# Fitting a nanobody to the acidic strands of an H protein

How does a binder grip a surface where greasy side chains lie among carboxylates? Covering the hydrophobic groups is favorable, but taking water away from the acids beside them is costly unless they receive new polar partners. That is the problem at this site, a set of strands and flanking loops on the glycine cleavage system H protein from the Cyanobacteriota/Melainabacteria group.

Our target is: MAKAEDYGIPEGTKFLDTHEYILFDEDSEVALVGISHYAAEQLGDIVYVELPDVGEQFEQGDTFGTIESVKAASDLYMPVSGTITAVNHILEEEPELVNDSCYTDGWMLEITVNKAKQLDDLMDGEGYIEYVEKAAV

Our starting nanobody is: QVQLVETGGGLVQPGGSLRLSCAASGFIFSYFSIGWARQVPGKGLEWVSRISVDGTATYQDSVKGRFTISRDNAKSTVYLQMNSLKPEDTAVYYCAKPLFEDNKLKTLWGQGTQVTVSS

Here is the predicted structure of the unmutated complex.
Amino acid sequence: MAKAEDYGIPEGTKFLDTHEYILFDEDSEVALVGISHYAAEQLGDIVYVELPDVGEQFEQGDTFGTIESVKAASDLYMPVSGTITAVNHILEEEPELVNDSCYTDGWMLEITVNKAKQLDDLMDGEGYIEYVEKAAV
Amino acid sequence: QVQLVETGGGLVQPGGSLRLSCAASGFIFSYFSIGWARQVPGKGLEWVSRISVDGTATYQDSVKGRFTISRDNAKSTVYLQMNSLKPEDTAVYYCAKPLFEDNKLKTLWGQGTQVTVSS
């Protein structure tokens, strides 16, 4: 049985079925948002990421940005309601970090989480692996 | 090594002022939001204020209008100006940032600085 850590998924990461992740630090109520390794592989080489401004607020499921690869473009959806406290501006110069290190250097947003109970709506790492493995058939 | 070091605490009378500083090193300061939390005696840890990378600040209701958070990216320092201090502001104050370490997101805390508001 596959464990989330064997797929490089950080401890406590939650996922939307649209492949965005949220990695939440309960103590600070701050989270990182990005896309999964699987989504980055499916998109191929990332060439552009359009991200929102610091201070903007989003509700769970809102589009917060776009991502473009050599093959496709996709909207990015907010995993939980939150306020943007930082954006990874390195992705303007090095969008390939999303492919190379999606959970670490390839993060997209830092947010304060406005409605932490919304995390219960999301898949944990093991649930996400199951979801992706069924889709890959 | 990633570090946050608080200074500026002390003993002050009610109505007085203090300015706390949080000096940061070992990371790109301008990429991260920074906050202040406090450990009130007999209570848990509570967040006081956060400042986003662009300087946008938020405050808990009990300190709005009395406390001001600011950052100086050139000096890698966050400040908390505390005015009109009350006895209930007595606490150990910590600055904090998110830190990815050991395959998880954690909070990096400084050592803390004691603020005591008493006559």

Every structure and binding outcome here is a computer prediction, with nothing measured. Numbering runs sequentially along each chain, without an antibody scheme. I will mark target residues as such; all others are the nanobody's.

At the start, S33 in CDR1 hydrogen-bonds to target E110, and V53 in CDR2 pairs its backbone with target T85. Framework W47 meets the target loop at D27 and S28. CDR3 lays F100 and L105 against target L23, while T107 bonds to target D25. Each mutant is made from, and compared with, the best design so far, which I call the parent.

## 1. V53T and K106R

Introducing V53T and K106R is predicted to lower binding. In the parent, V53 rests against target V54 and A86, while K106 in CDR3 only grazes target D25. Both substitutions are modest, yet the mutant cannot be placed reliably, so contacts do not explain the loss. We keep the starting design.

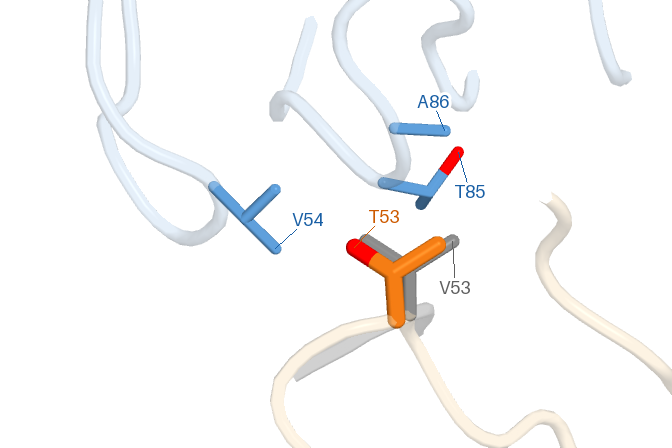
V53T beside target V54, T85 and A86, with the old side chain gray, the new one orange and target residues blue. The close-ups each come from a single predicted structure, whose polar contacts are dashed; only those that persist from model to model count as bonds in the text.

## 2. R50Y and N103T

Against the target, the R50Y/N103T mutant is predicted to perform far worse than the parent. R50 in CDR2 normally bonds to the backbone of target S28, and N103 in CDR3 touches target P10 and pairs backbones with target E11. Tyrosine lacks arginine's charge, and branched threonine may disturb the pairing, but without a dependable structure both explanations are conjecture.

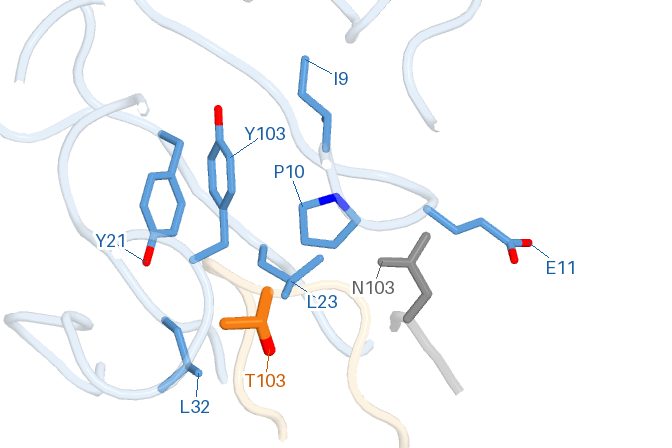
N103T laid onto the parent's pose, near target I9, P10 and E11.

## 3. Y31S and V53T

Computed against the parent, Y31S with V53T is positive for binding. In CDR1, Y31 leaned on target I90, whereas serine just brushes target A86 and W107. T53 loses target V54 but keeps target A86 and the backbone pairing, and its hydroxyl adds a bond to the backbone of target T85.

Elsewhere, F32 settles on target W107, the S33 backbone bonds to target E110, and N103 bonds to the backbone of target I9. V53T was also in the first, losing mutant, so we credit only the pair. This becomes the parent.

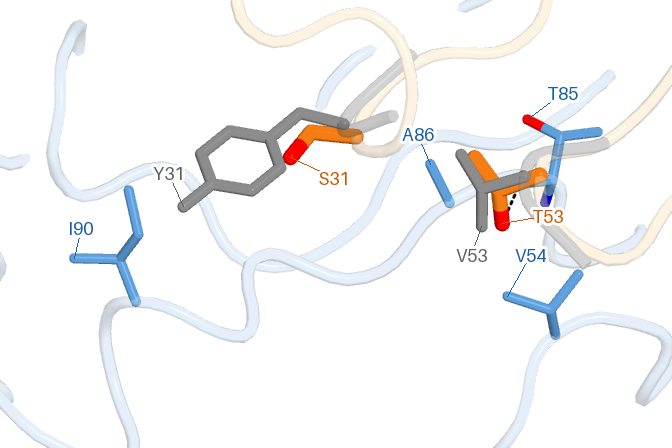
Y31S and V53T with target V54, T85, A86 and I90.

## 4. F100L and K106L

Introducing F100L and K106L is expected to lower binding sharply. F100 spans target P10, L23 and T104, a patch that leucine may be too small to cover. K106L also removes a positive charge near target D25. The mutant's own contacts are uncertain, and the parent stays.

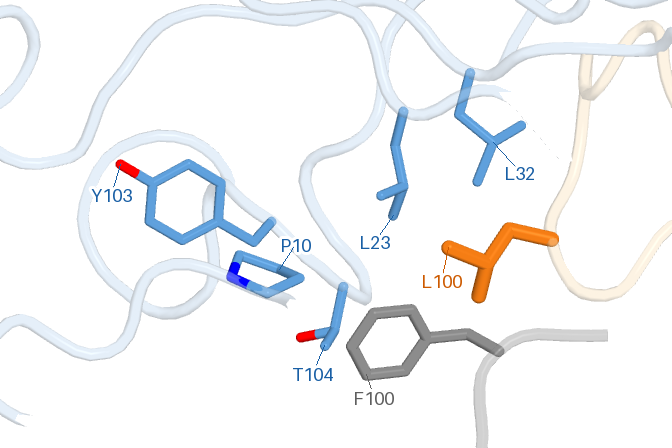
F100L superimposed on the parent's pose, near target P10, L23 and T104.

## 5. N103Y and K104Y

The N103Y/K104Y mutant fares far worse than the parent in the prediction. These CDR3 neighbors follow the target loop from I9 to E11, with K104 against the glutamate. Two rings might crowd that loop, and a complementary charge disappears, but no trustworthy pose emerges to distinguish these effects.

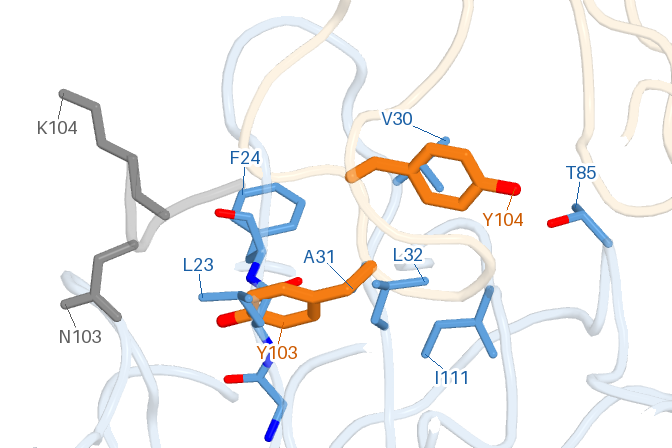
N103Y and K104Y laid onto the parent's pose, with target L23, F24, V30 and L32.

## 6. R50N and S52N

For R50N with S52N, the computed outcome is strongly negative. In this parent, R50 bonds to the backbone of target S28 and forms a salt bridge with target E29, while S52 touches target T85. Short, neutral asparagine cannot replace that bridge, although we have no reliable view of how this mutant sits.

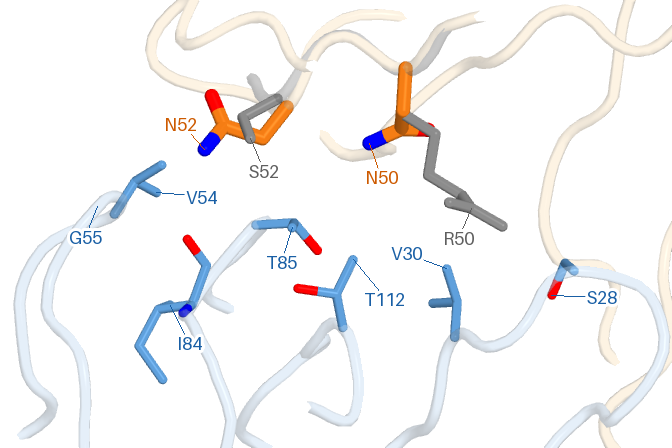
R50N and S52N overlaid on the parent's pose, near target S28, T85 and T112.

## 7. L105M and T107I

Introducing L105M and T107I is predicted to weaken binding greatly. L105 nestles among target L23, D25 and L32, and T107 holds target D25 through both backbone and side chain. Isoleucine has no hydroxyl to offer the acid, and methionine is more flexible than leucine. Either could matter; the new contacts are unresolved.

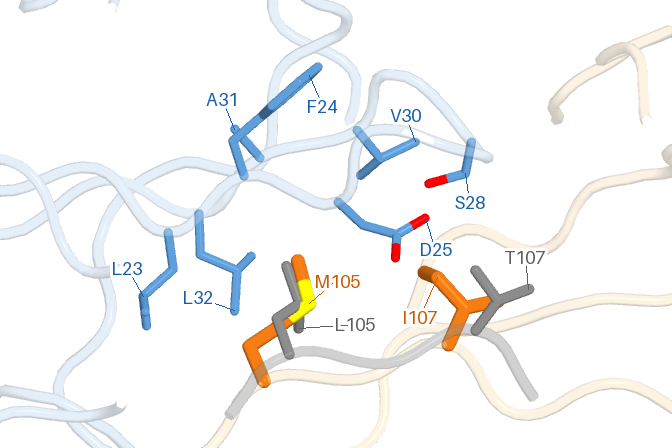
L105M and T107I with target L23, D25, S28 and L32.

## 8. S33T and F100T

Against the target, the modelled S33T/F100T mutant performs far worse than the parent. S33T adds a methyl group beside two hydrogen bonds to target E110, while F100T removes the ring covering target P10, L23 and T104. Crowding and lost packing are both plausible, but the complex is too uncertain to say. Mutant 3 remains the parent.

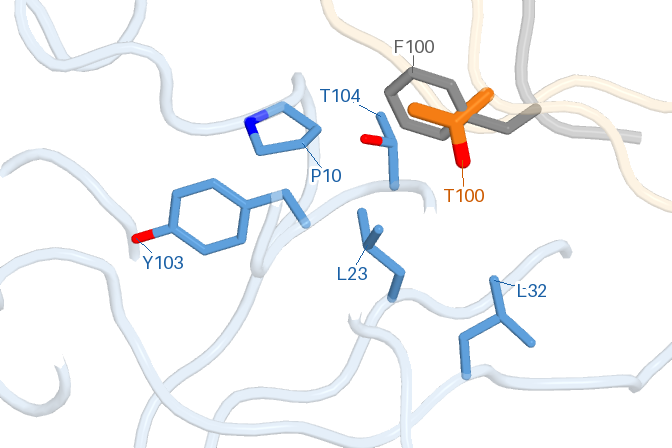
F100T with target P10, L23 and T104.

## 9. F32R

Computed against the parent, F32R is strongly positive for binding. Phenylalanine at this CDR1 position lies against target W107. Arginine keeps that contact and adds a salt bridge to target E110, while L105 regains a contact with target A31.

Here a single substitution earns the credit. Arginine probably suits the spot because its flat, charged end can serve both an aromatic ring and a neighboring carboxylate. We carry it forward.

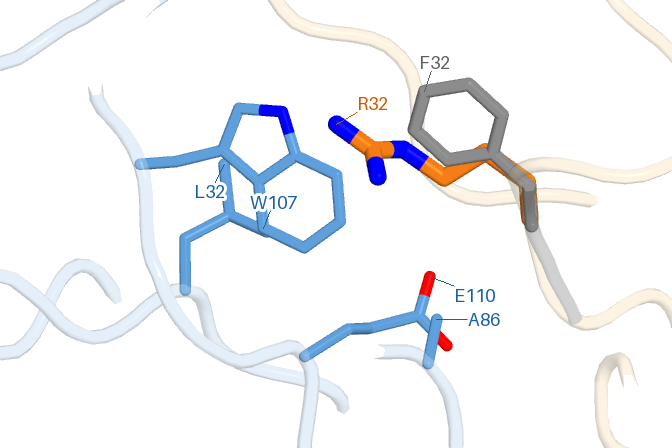
F32R with target L32, A86, W107 and E110.

## 10. R32F and K106R

Introducing R32F and K106R is expected to lower binding steeply. The restored phenylalanine loses the salt bridge, hardly reaches target E110 and here leaves target W107 too. R106 skims target D25 just as lysine did. Given mutant 9, the reversal at position 32 is the likelier cause, and we keep R32.

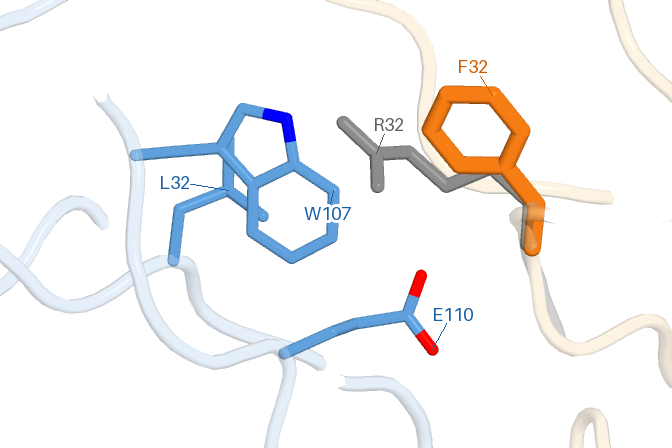
R32F with target L32, W107 and E110.

## 11. T53M

The T53M mutant is predicted to perform worse than the parent. Methionine preserves the backbone pairing with target T85 and reaches target V54 and H89 as well as A86. However, it gives up the hydroxyl's hydrogen bond, and the wider packing apparently does not compensate.

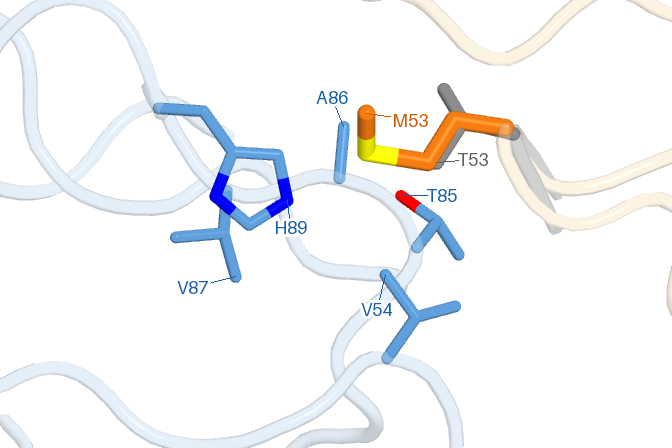
T53M with target V54, T85, A86 and H89.

## 12. D54R and N103W

For D54R with N103W, the computed outcome is negative. In CDR2, arginine touches target V54 as aspartate did. W103 retains target P10 and E11, adds packing against target G8 and T104, and bonds to that glycine's backbone. These richer contacts do not explain the decline.

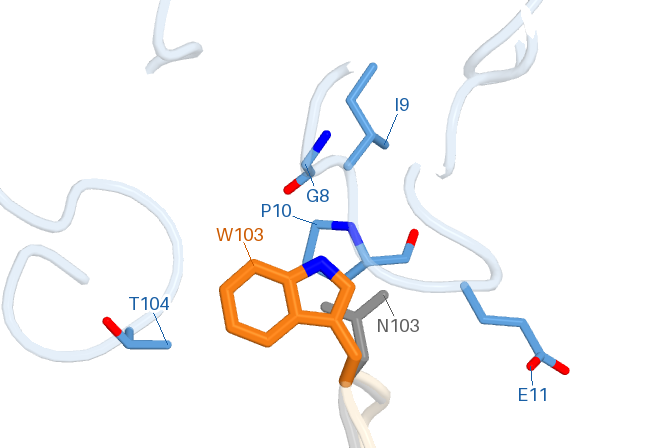
N103W with target G8, P10, E11 and T104.

## 13. L105V

Introducing L105V is predicted to cut binding severely. Valine still meets target L23 and D25 but falls short of target A31 and L32. F100 also loses target L23, and K104 loses the salt bridge it makes to target E11 in this parent. Leucine's extra reach seems to seat the surrounding stretch of CDR3.

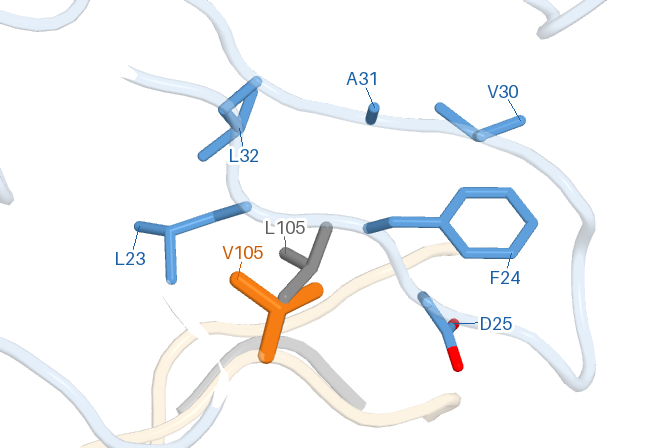
L105V with target L23, D25, A31 and L32.

## 14. T53H

Against the target, the modelled T53H mutant does far worse than the parent. Histidine touches and hydrogen-bonds to target H89, but abandons target A86 and both bonds to target T85. Its neighbors rearrange: S52 leaves target T85, S52 and T56 replace D54 against target V54, and R50 meets target T112. Even R32 loses its salt bridge. The bulky ring appears to push CDR2 out of register.

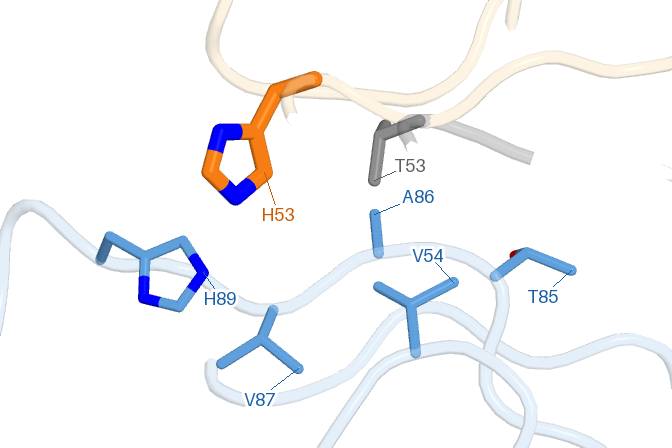
T53H with target V54, T85, A86 and H89.

## 15. P98A and K106R

Computed against the parent, P98A with K106R is positive for binding. Locally, these CDR3 contacts hardly change: alanine sits on target V30 as proline did, and position 106 stays at the fringe of target D25. Farther away, R32 gains packing against target E110.

Removing proline may let the loop relax, but neither substitution is tested alone, and K106R has also appeared in two losing mutants. Both pass into the new parent.

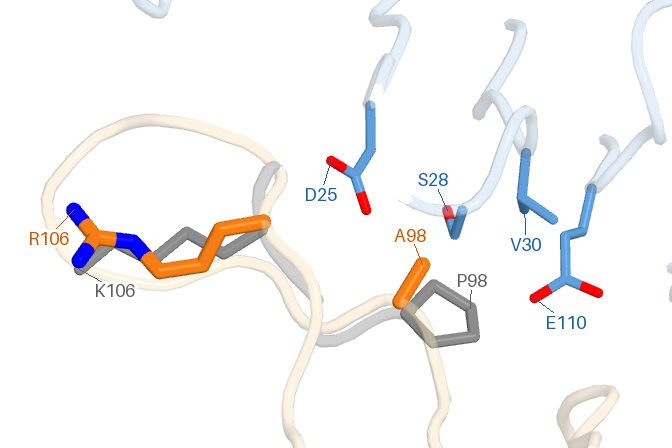
P98A and K106R with target D25, S28, V30 and E110.

## 16. R32K and T107S

Introducing R32K and T107S is expected to reduce binding greatly. In the parent, R32 engages target W107 and E110, and T107 bonds to target D25 and the backbone of target S28. The charge and hydroxyl both survive, yet no convincing pose is found. Shape may therefore matter, whether arginine's flat end or threonine's methyl group.

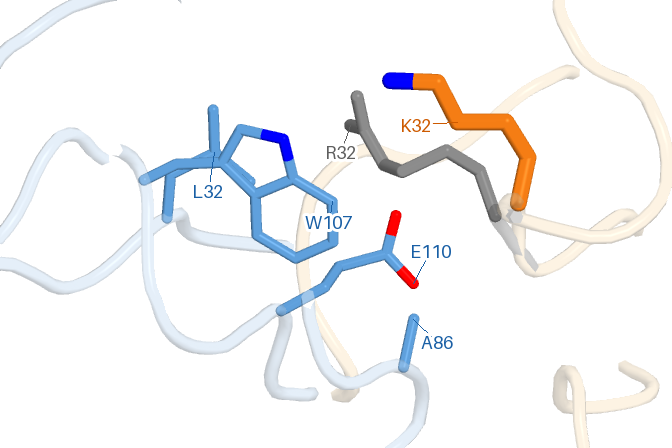
R32K laid onto the parent's pose, near target W107 and E110.

## 17. S52A

The S52A mutant is predicted to perform about on par with the parent. Alanine rests on target T85 just as serine does, suggesting that this hydroxyl contributes little. With no clear gain, we retain serine.

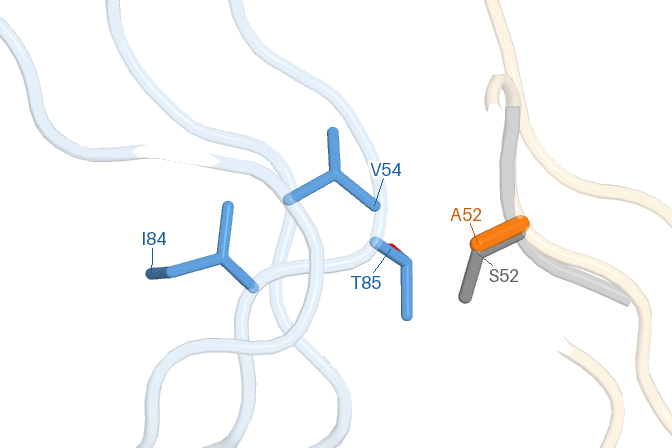
S52A with target V54, I84 and T85.

## 18. F100S and R106H

For F100S with R106H, the computed outcome is strongly negative. Serine offers little to cover target P10, L23 and T104, while histidine replaces an arginine at the margin of target D25. The mutant's placement is unreliable. Every replacement of F100 has fared badly, which implicates the ring, though each came with a second substitution.

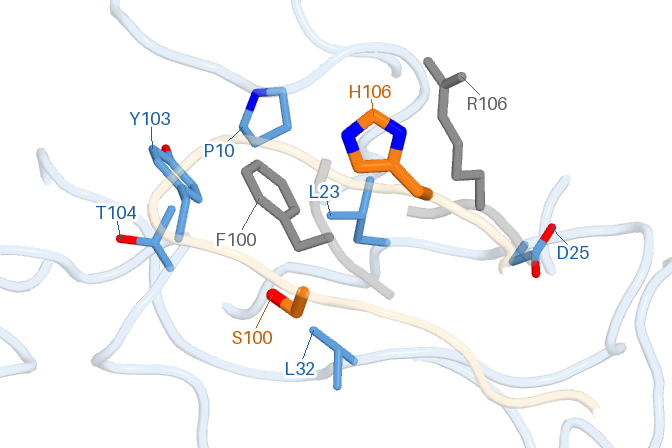
F100S and R106H overlaid on the parent's pose, near target P10, L23, D25 and T104.

## What this target wants

The best design is mutant 15, carrying Y31S, F32R, V53T, P98A and K106R. It is predicted to bind far better than the start, with a confidently modelled interface.

Its sequence is: QVQLVETGGGLVQPGGSLRLSCAASGFIFSSRSIGWARQVPGKGLEWVSRISTDGTATYQDSVKGRFTISRDNAKSTVYLQMNSLKPEDTAVYYCAKALFEDNKLRTLWGQGTQVTVSS

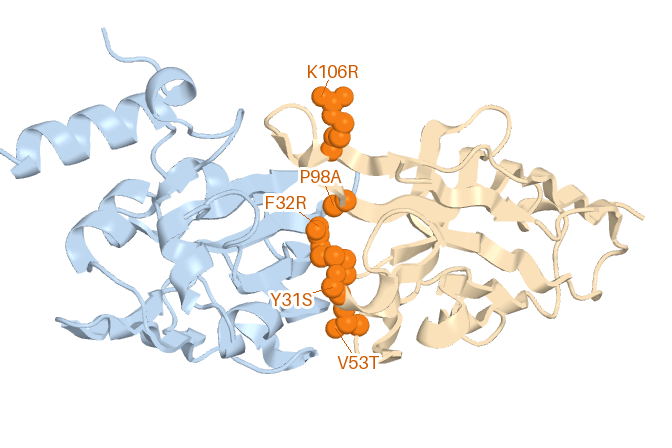
The final complex, with the target pale blue, the nanobody pale orange and side chains that differ from the start as orange spheres.

The predictions favor a binder that partners the acids while covering the hydrophobic patches between them. The clearest evidence supports arginine at 32 for target W107 and E110, a compact threonine at 53 for the backbone of target T85, and leucine at 105 to span target L23, A31 and L32.

Paired substitutions argue more tentatively for keeping aromatic F100, the hydroxyls of S33 and T107 at target E110 and D25, positive R50 and K104 at target E29 and E11, and compact N103 along the target loop. Small residues at 31 and 98 accompany predicted gains, and position 52 accepts serine or alanine.

The predictions discourage adding bulk at 53, shortening 105, or stripping an acid of its partner. They favor preserving the backbone pairings and salt bridges over reaching for extra contacts with larger side chains.